The binder covered a long, largely nonpolar helical face of its target, edged with arginines and running on to a strand and neighbouring loops. The target was a ribbon-helix-helix domain-containing protein from Azospirillum cavernae, and the binder a 71-residue minibinder of two helices.

Target sequence: MQPPESPVICRNLKINGRRTSLRMEQDMWDALNHVAALQGVAPAALVSEVDLQRGEASTTGALRVYLLRYYREALCRVMEMEEVRDEFPRLAPAPDYVTVQ

Starting binder: MSKKELIKELIKLIKRMKKGYKAFKKLIEELDDDDEEKEELEYDMDGDDKVWEYVEEFIKEVEELMEEEEE

A model of the two together, with the target as the first chain:
Amino acid sequence: MQPPESPVICRNLKINGRRTSLRMEQDMWDALNHVAALQGVAPAALVSEVDLQRGEASTTGALRVYLLRYYREALCRVMEMEEVRDEFPRLAPAPDYVTVQ
Amino acid sequence: MSKKELIKELIKLIKRMKKGYKAFKKLIEELDDDDEEKEELEYDMDGDDKVWEYVEEFIKEVEELMEEEEE
């Protein structure tokens, strides 16, 4: 009997000059790609920024926090808007994406 | 797309991420305790529950505000 396929998707990325394996569920890969596109950067560049600021957290853990905070901040911005267009707001990276305790 | 529709779409995205996160945690819990991958995956998820609490409390507040604005 073969084991069931894992929902975890492993990809190697070049991050800050190093090859790094990221293992995440599909929805995390989708979020990474979506947020990177909103910021106008490559997904690997976004991960590189998060990795530089990760401190004691793993790269994947810091990325998950960043993406969740990004969507929360986007929601805050939409709540404050008087007019809405068909686009999600573009946000700068949150300054404390690796400091949630 | 209206403001309310965009808010609902953002909330749907976040809730979809939570569903995937829960399924992923369940998969990790089913691994053998001496599995090297299990320990690494648990490290990757350390602290995530606190982040999810933070985000979900905010979503709950937003959903309550949207209900108050409906006529």
């Amino acid at each position: 009997m073969q084991p069931p396929e894992s929902p975890v998707i492993c990809r190697n990325l070049k991050i800050n000059g190093r090859r790094t394996s990221l293992r995440m569920e599909q929805d995390m890969w989708d979020a990474l790609n979506h947020v990177a596109a909103l910021q106008g950067v490559a997904p690997a560049a976004l991960v590189s920024e998060v990795d530089l600021q990760r401190g004691e957290a793993s790269t994947t853990g810091a990325l998950r926090v960043y993406l969740l905070r990004y969507y929360r901040e986007a929601l805050c911005r939409v709540m404050e808007m008087e007019e809405v267009r068909d686009e999600f707001p573009r946000l700068a990276p949150a300054p404390d994406y690796v400091t949630v305790q | 797309m209206s403001k309310k529709e965009l808010i609902k779409e953002l909330i749907k995205l976040i809730k979809r991420m939570k569903k995937g996160y829960k399924a992923f945690k369940k998969l990790i819990e089913e691994l053998d305790d001496d599995d090297e991958e299990k320990e690494e995956l648990e490290y990757d998820m350390d602290g995530d529950d606190k982040v999810w609490e933070y985000v979900e409390e905010f979503i709950k507040e937003v959903e309550e505000l949207m209900e108050e604005e409906e006529e």

At one end, binder Leu6, Ile7, Phe58 and Val62 gathered around target Leu75, Val78 and Met79. In the middle, binder Asp48 paired with target Arg64, and farther along binder Phe24 rested on target Val8. Every structure and outcome here reflects a computed picture of the interface, not an experiment.

## Trial 1: Y54E

Y54E was predicted to boost binding greatly. On helix 2, Tyr54 had only grazed target Arg72, whereas Glu54 formed a salt bridge with target Arg69. An acid probably suited this arginine-rich edge better than an underused ring, although packing also changed elsewhere. This design became the current lead.

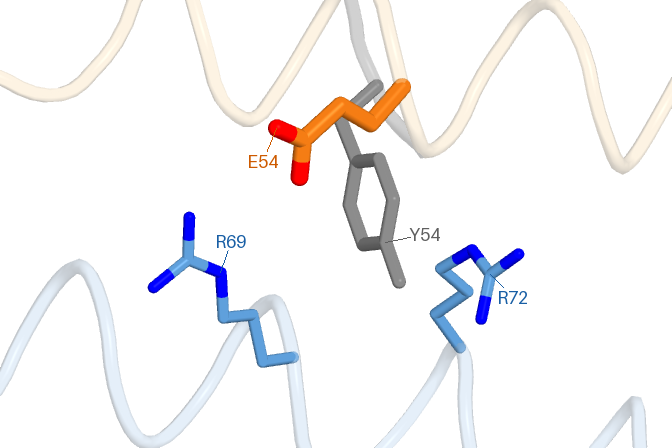
Y54E beside target Arg69 and Arg72, with the old side chain gray, the new one orange and target residues blue. Each close-up shows one of several predicted models, with close polar atoms joined by dashes; a bond that most other predictions lack is treated as absent in the text.

## Trial 2: K3A+D48E

With K3A+D48E, predicted binding was about the same, so the current lead stayed. Lys3, at the start of helix 1, had lain against target Val78, Met79 and Met81, hydrogen bonding to the backbone of the last two. In a shifted pose, Ala3 touched target Glu82 instead. Glu48 preserved the salt bridge to target Arg64 and also reached Val65. Either both mutations were tolerated or their effects cancelled.

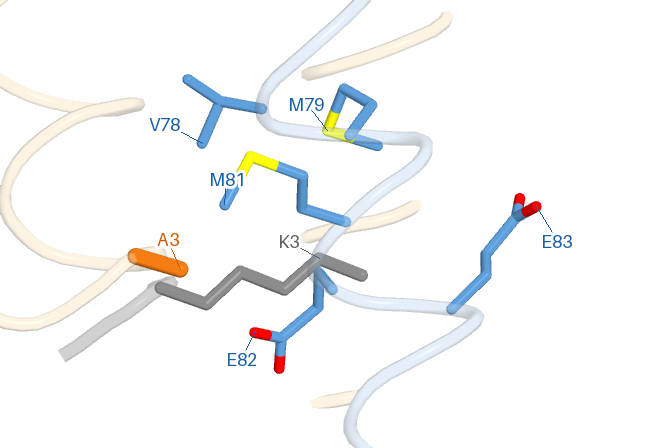
K3A with target Val78, Met79, Met81, Glu82 and Glu83.

## Trial 3: L6K

L6K was computed to be strongly unfavorable. Leu6, on helix 1, had nestled against target Val78 and Phe88, but lysine found no lasting partner. The likely cost was putting a charge where a nonpolar side chain had covered a hydrophobic patch.

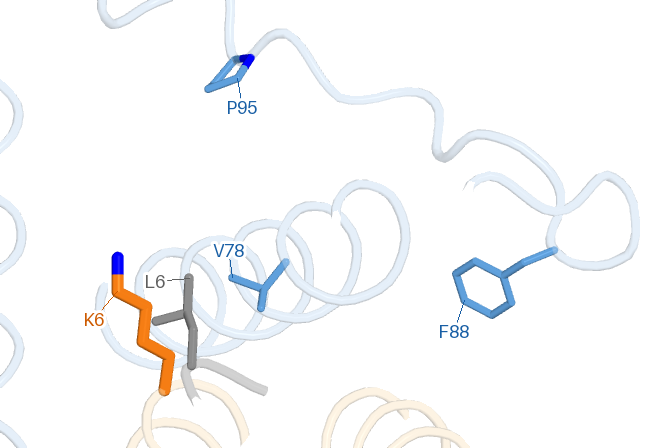
L6K near target Val78, Phe88 and Pro95.

## Trial 4: V62Y

The V62Y variant was predicted to bind worse. Val62, on helix 2, had touched target Leu75 and Met79, while tyrosine retained only Met79. Binder Ile7 and Phe58 also came away from Leu75, suggesting that the large ring disrupted a close-fitting cluster. A new salt bridge from binder Glu54 to target Arg72 apparently could not compensate.

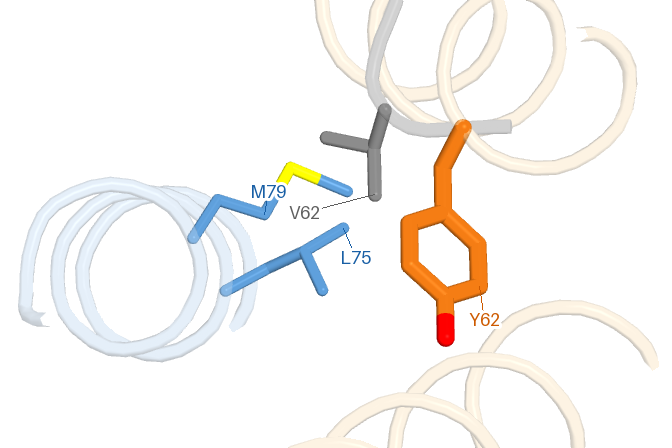
V62Y with target Leu75 and Met79.

## Trial 5: F24M+V62I

F24M+V62I left predicted binding essentially unchanged and was not kept. On helix 1, the new methionine held on to target Val8 and Met24 but lacked the phenylalanine's contacts with Pro7 and Glu25. Ile62 met target Leu75 and Met79 as valine had, consistent with that site accepting a modest aliphatic side chain more readily than a ring.

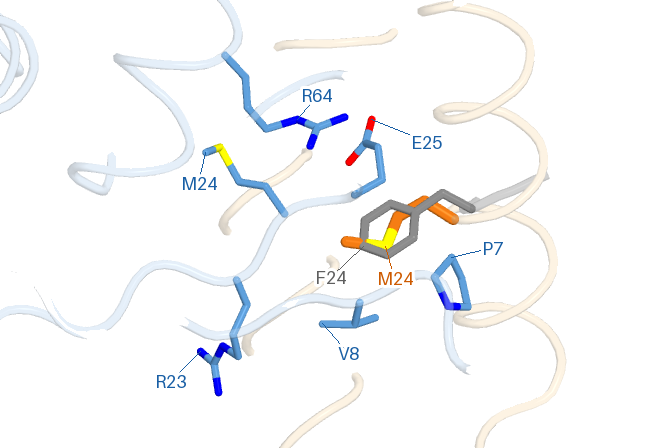
F24M among target Pro7, Val8, Arg23, Met24, Glu25 and Arg64.

## Trial 6: K3V+F58S

Predicted binding was much weaker with K3V+F58S. Of the lysine's target partners, Val3 kept only Val78. Phe58, on helix 2, had spanned target Arg72, Leu75 and Cys76, and serine offered just a hydrogen bond to Arg72. Since Lys3 had been replaced without net cost in trial 2, the missing ring was the likelier cause, though neither mutation was tested alone.

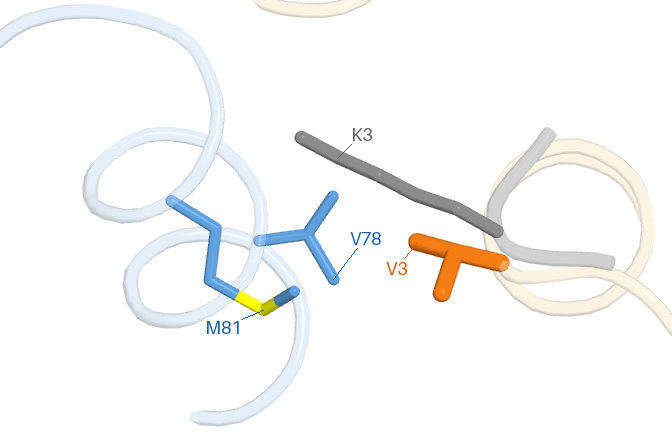
K3V near target Val78 and Met81, with the old binder laid onto the new pose.

## Trial 7: M17Q+F24H

M17Q+F24H, both on helix 1, underperformed the current lead in silico. Gln17 leaned on target Tyr71 as methionine had. His24 stayed on target Val8 and hydrogen bonded to Glu25, but let go of Pro7 and Met24. Making both positions more polar may have sacrificed more packing than the hydrogen bond repaid.

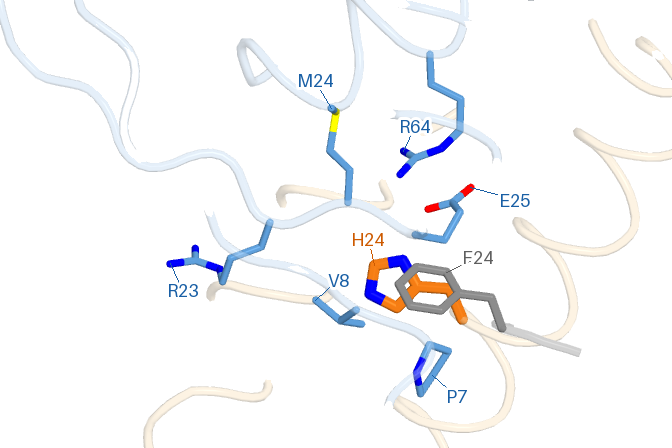
F24H with target Pro7, Val8, Arg23, Met24, Glu25 and Arg64.

## Trial 8: L6R+L13R

Together, L6R+L13R were predicted to diminish binding. Arg6 still touched target Val78 but no longer Phe88. Farther along helix 1, Arg13 kept the leucine's contact with target Tyr71 and added His34. The result echoed L6K, suggesting that position 6 preferred a hydrophobe, although Arg13 could have contributed.

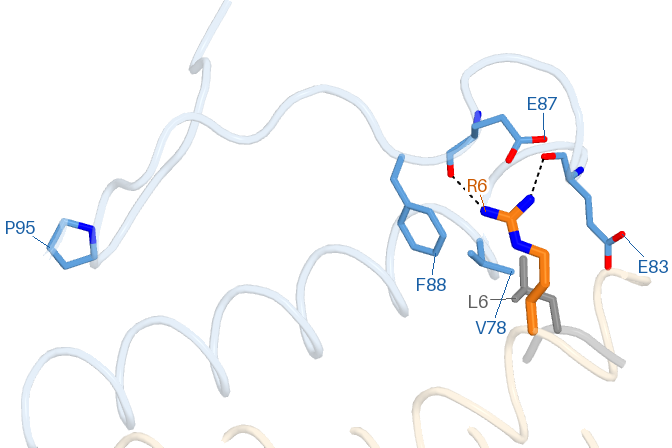
L6R near target Val78, Glu83, Glu87, Phe88 and Pro95.

## Trial 9: F24R+I59D

The F24R+I59D pair was computed to be unfavorable. Arg24 kept target Val8 and formed a salt bridge with Glu25, but lost the ring's other packing and approached the like charge of target Arg64. On helix 2, Ile59 had brushed target Leu75, whereas aspartate made no persistent contact. The binder shifted, and its Lys3 lost the hydrogen bonds to the target backbone. Repulsion, or an acid beside the hydrophobic cluster, might have been responsible.

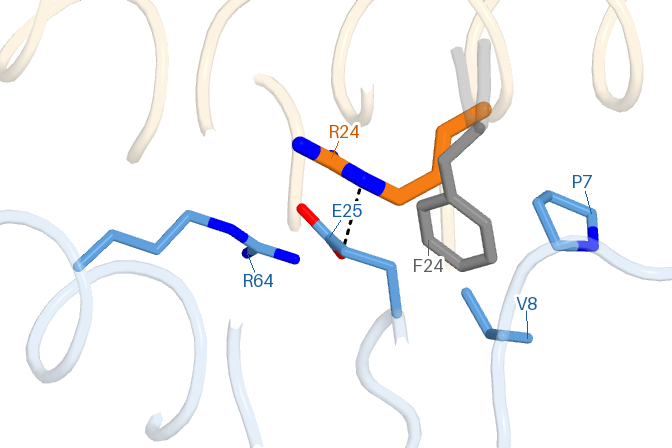
F24R with target Pro7, Val8, Glu25 and Arg64, the old binder superimposed on the new pose.

## Trial 10: G20R+F24W

With G20R+F24W, the design was predicted to bind far worse. Gly20, on helix 1, had scarcely reached target Glu25 and Asp27, and arginine made a salt bridge to the latter. Trp24 covered target Pro7 and Val8 but gave up Met24 and Glu25. Two bulkier residues a turn apart may have fitted poorly, but the contacts did not explain so large a drop.

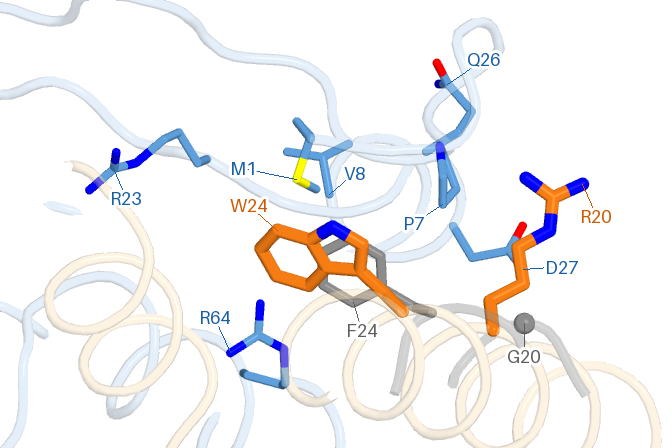
F24W and G20R near target Pro7, Val8, Arg23, Gln26, Asp27 and Arg64.

## Trial 11: D48L+F58L

Predicted binding was weaker for D48L+F58L. Leu48 lay against target Arg64 and Val65 but could not replace the aspartate's salt bridge. Leu58 reached the same target residues as phenylalanine: Arg72, Leu75 and Cys76. The lost charge pair was the more visible explanation, though leucine may also have filled the ring's place less fully.

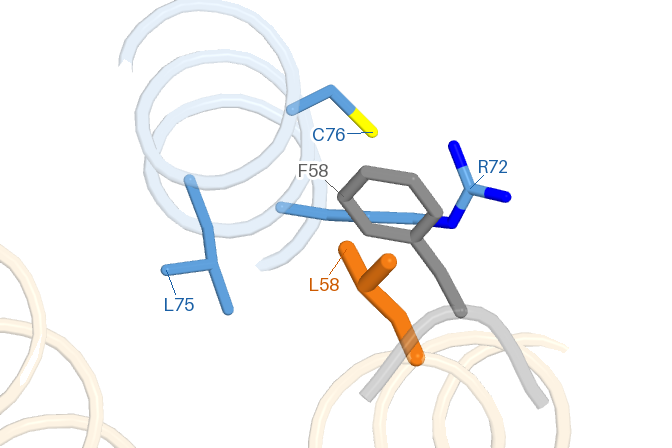
F58L with target Arg72, Leu75 and Cys76.

## Trial 12: Y43T+W52I

In silico, Y43T+W52I underperformed the current lead. Tyr43 had extended from helix 2 to a target loop, resting on Ser58 and hydrogen bonding to the Glu56 backbone. Threonine, probably too short, made no stable contact. Ile52 still met target Leu68, as tryptophan had, but the pose moved, and either mutation could have mattered.

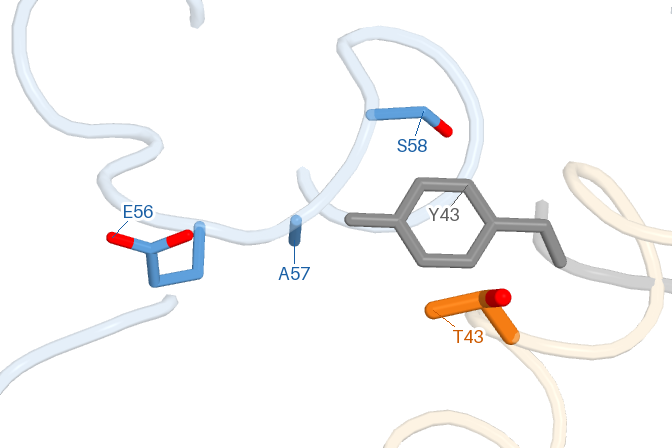
Y43T beside target Glu56, Ala57 and Ser58.

## Trial 13: E9A+I14L

E9A+I14L, both on helix 1, was computed to be favorable. Neither Glu9 nor Ala9 consistently touched the target, and Leu14 sat on target Tyr71 as isoleucine had, so the contacts left the gain unexplained. Both new residues are good helix formers and may have steadied the fold. The design became the current lead.

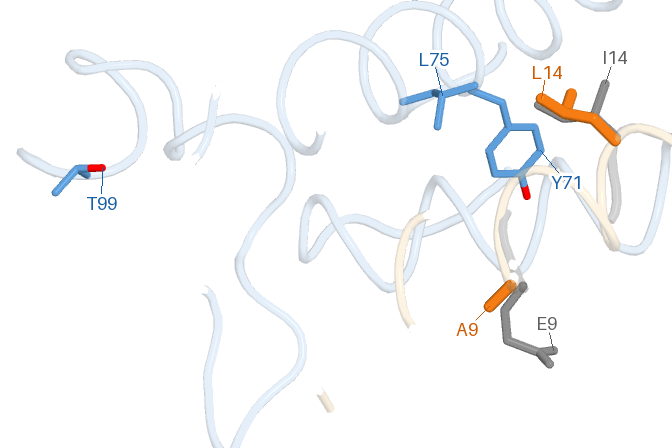
I14L and E9A with target Tyr71, Leu75 and Thr99.

## Trial 14: E39A+D44G

Predicted binding was stronger with E39A+D44G, on helix 2. Position 39 had no regular target partner before or after. Asp44 had hydrogen bonded to target Ser58 and touched Thr60, while glycine only skimmed those residues, Gly61 and Arg64. Elsewhere, binder Gly20 gained a backbone hydrogen bond to target Ser6, and binder Phe24 settled on target Pro7. Removing a side chain perhaps allowed a closer fit, though neither mutation was isolated. Both were carried into the current lead.

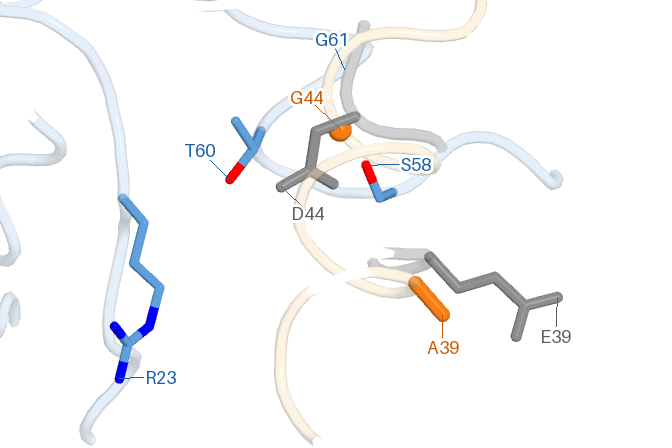
D44G and E39A with target Arg23, Ser58, Thr60 and Gly61.

## Trial 15: Y43K+F58T

Y43K+F58T was predicted to diminish binding sharply. Lys43 lost the tyrosine's hold on target Glu56 and Ser58, and Thr58 kept target Leu75 but not Arg72 or Cys76. The binder moved, losing contacts from its Gly20 and Phe24 to the target's Ser6 and Pro7 loop. Removing two well-separated aromatic anchors plausibly loosened the whole interface.

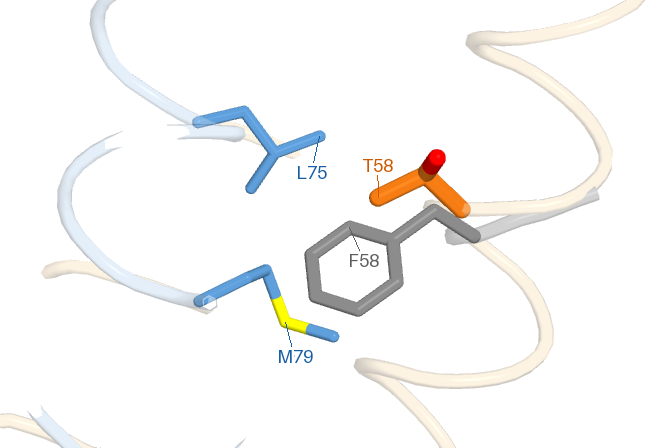
F58T near target Leu75 and Met79, with the old binder overlaid on the new pose.

## Trial 16: M17Q+D48V

The M17Q+D48V design was predicted to bind worse. This time Gln17 left target Tyr71 and hydrogen bonded to the backbone of target Asp27. Val48 still touched target Arg64, but without a salt bridge. Alongside D48E and D48L, this suggested that position 48 needed an acid, although M17Q had also appeared in an earlier unfavorable pair.

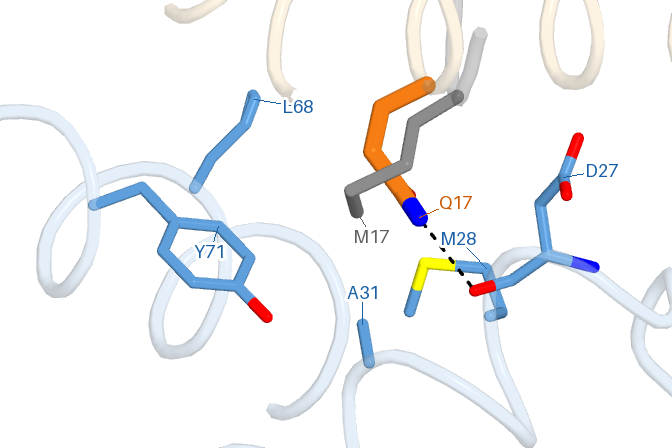
M17Q among target Asp27, Met28, Ala31, Leu68 and Tyr71.

## Trial 17: Y43K+W52V

Y43K+W52V underperformed in silico by a wide margin. Lys43 exchanged the tyrosine's loop contacts for a backbone hydrogen bond to target Ser58, and Val52 hardly reached target Leu68, where tryptophan had rested. Binder Lys3 also lost its grip on target Met79. Reduced aromatic packing was a plausible cause, but its division between the two sites was unknown.

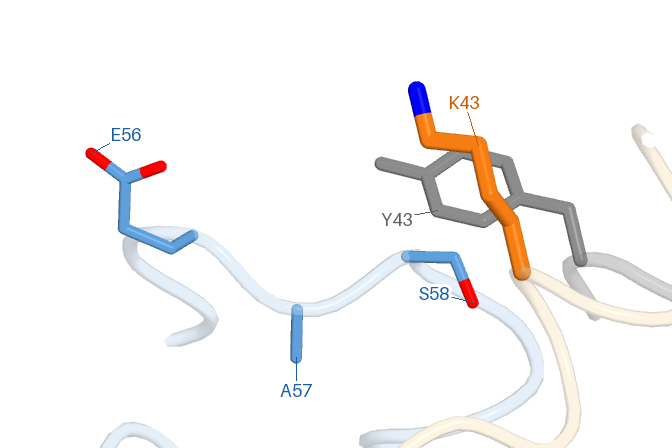
Y43K beside target Glu56, Ala57 and Ser58.

## The final design

The best design came from trial 14. It carried E9A+I14L+E39A+D44G+Y54E and was predicted to bind far better than the start, with a confidently modelled interface.

Final binder: MSKKELIKALIKLLKRMKKGYKAFKKLIEELDDDDEEKAELEYGMDGDDKVWEEVEEFIKEVEELMEEEEE

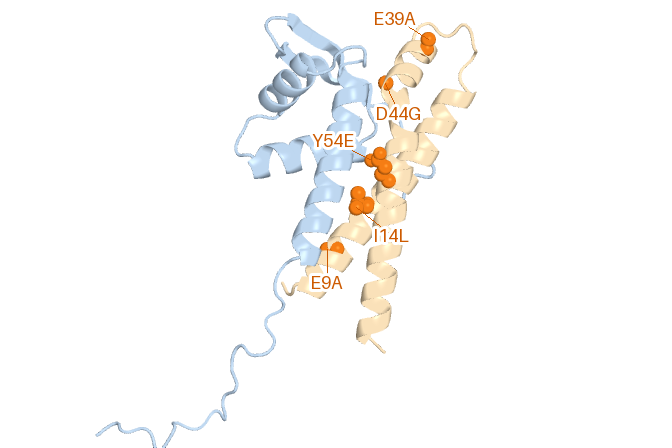
The final complex, with the target pale blue, the binder pale orange and side chains that differ from the start as orange spheres.

## What the predictions favored

The predictions favored nonpolar cover over target Leu75, Val78 and Met79, supplied by a binder cluster including Leu6, Ile7, Phe58 and a valine or isoleucine at 62. They also favored acids facing the target's arginines: Glu54 for Arg69, and aspartate or glutamate at 48 for Arg64. The evidence was cleanest at binder positions 6, 54 and 62, each mutated alone.

Paired mutations pointed less firmly to keeping the binder's aromatic Tyr43, Trp52 and Phe58, with methionine at 17 and phenylalanine or methionine at 24. Alanines at 9 and 39, leucine at 14 and glycine at 44 accompanied predicted gains. The changes to avoid, by these predictions, were a positive charge at 6, a bulky ring at 62, a polar or oversized residue at 24, removal of the acid at 48, and trading aromatic packing for small or polar side chains.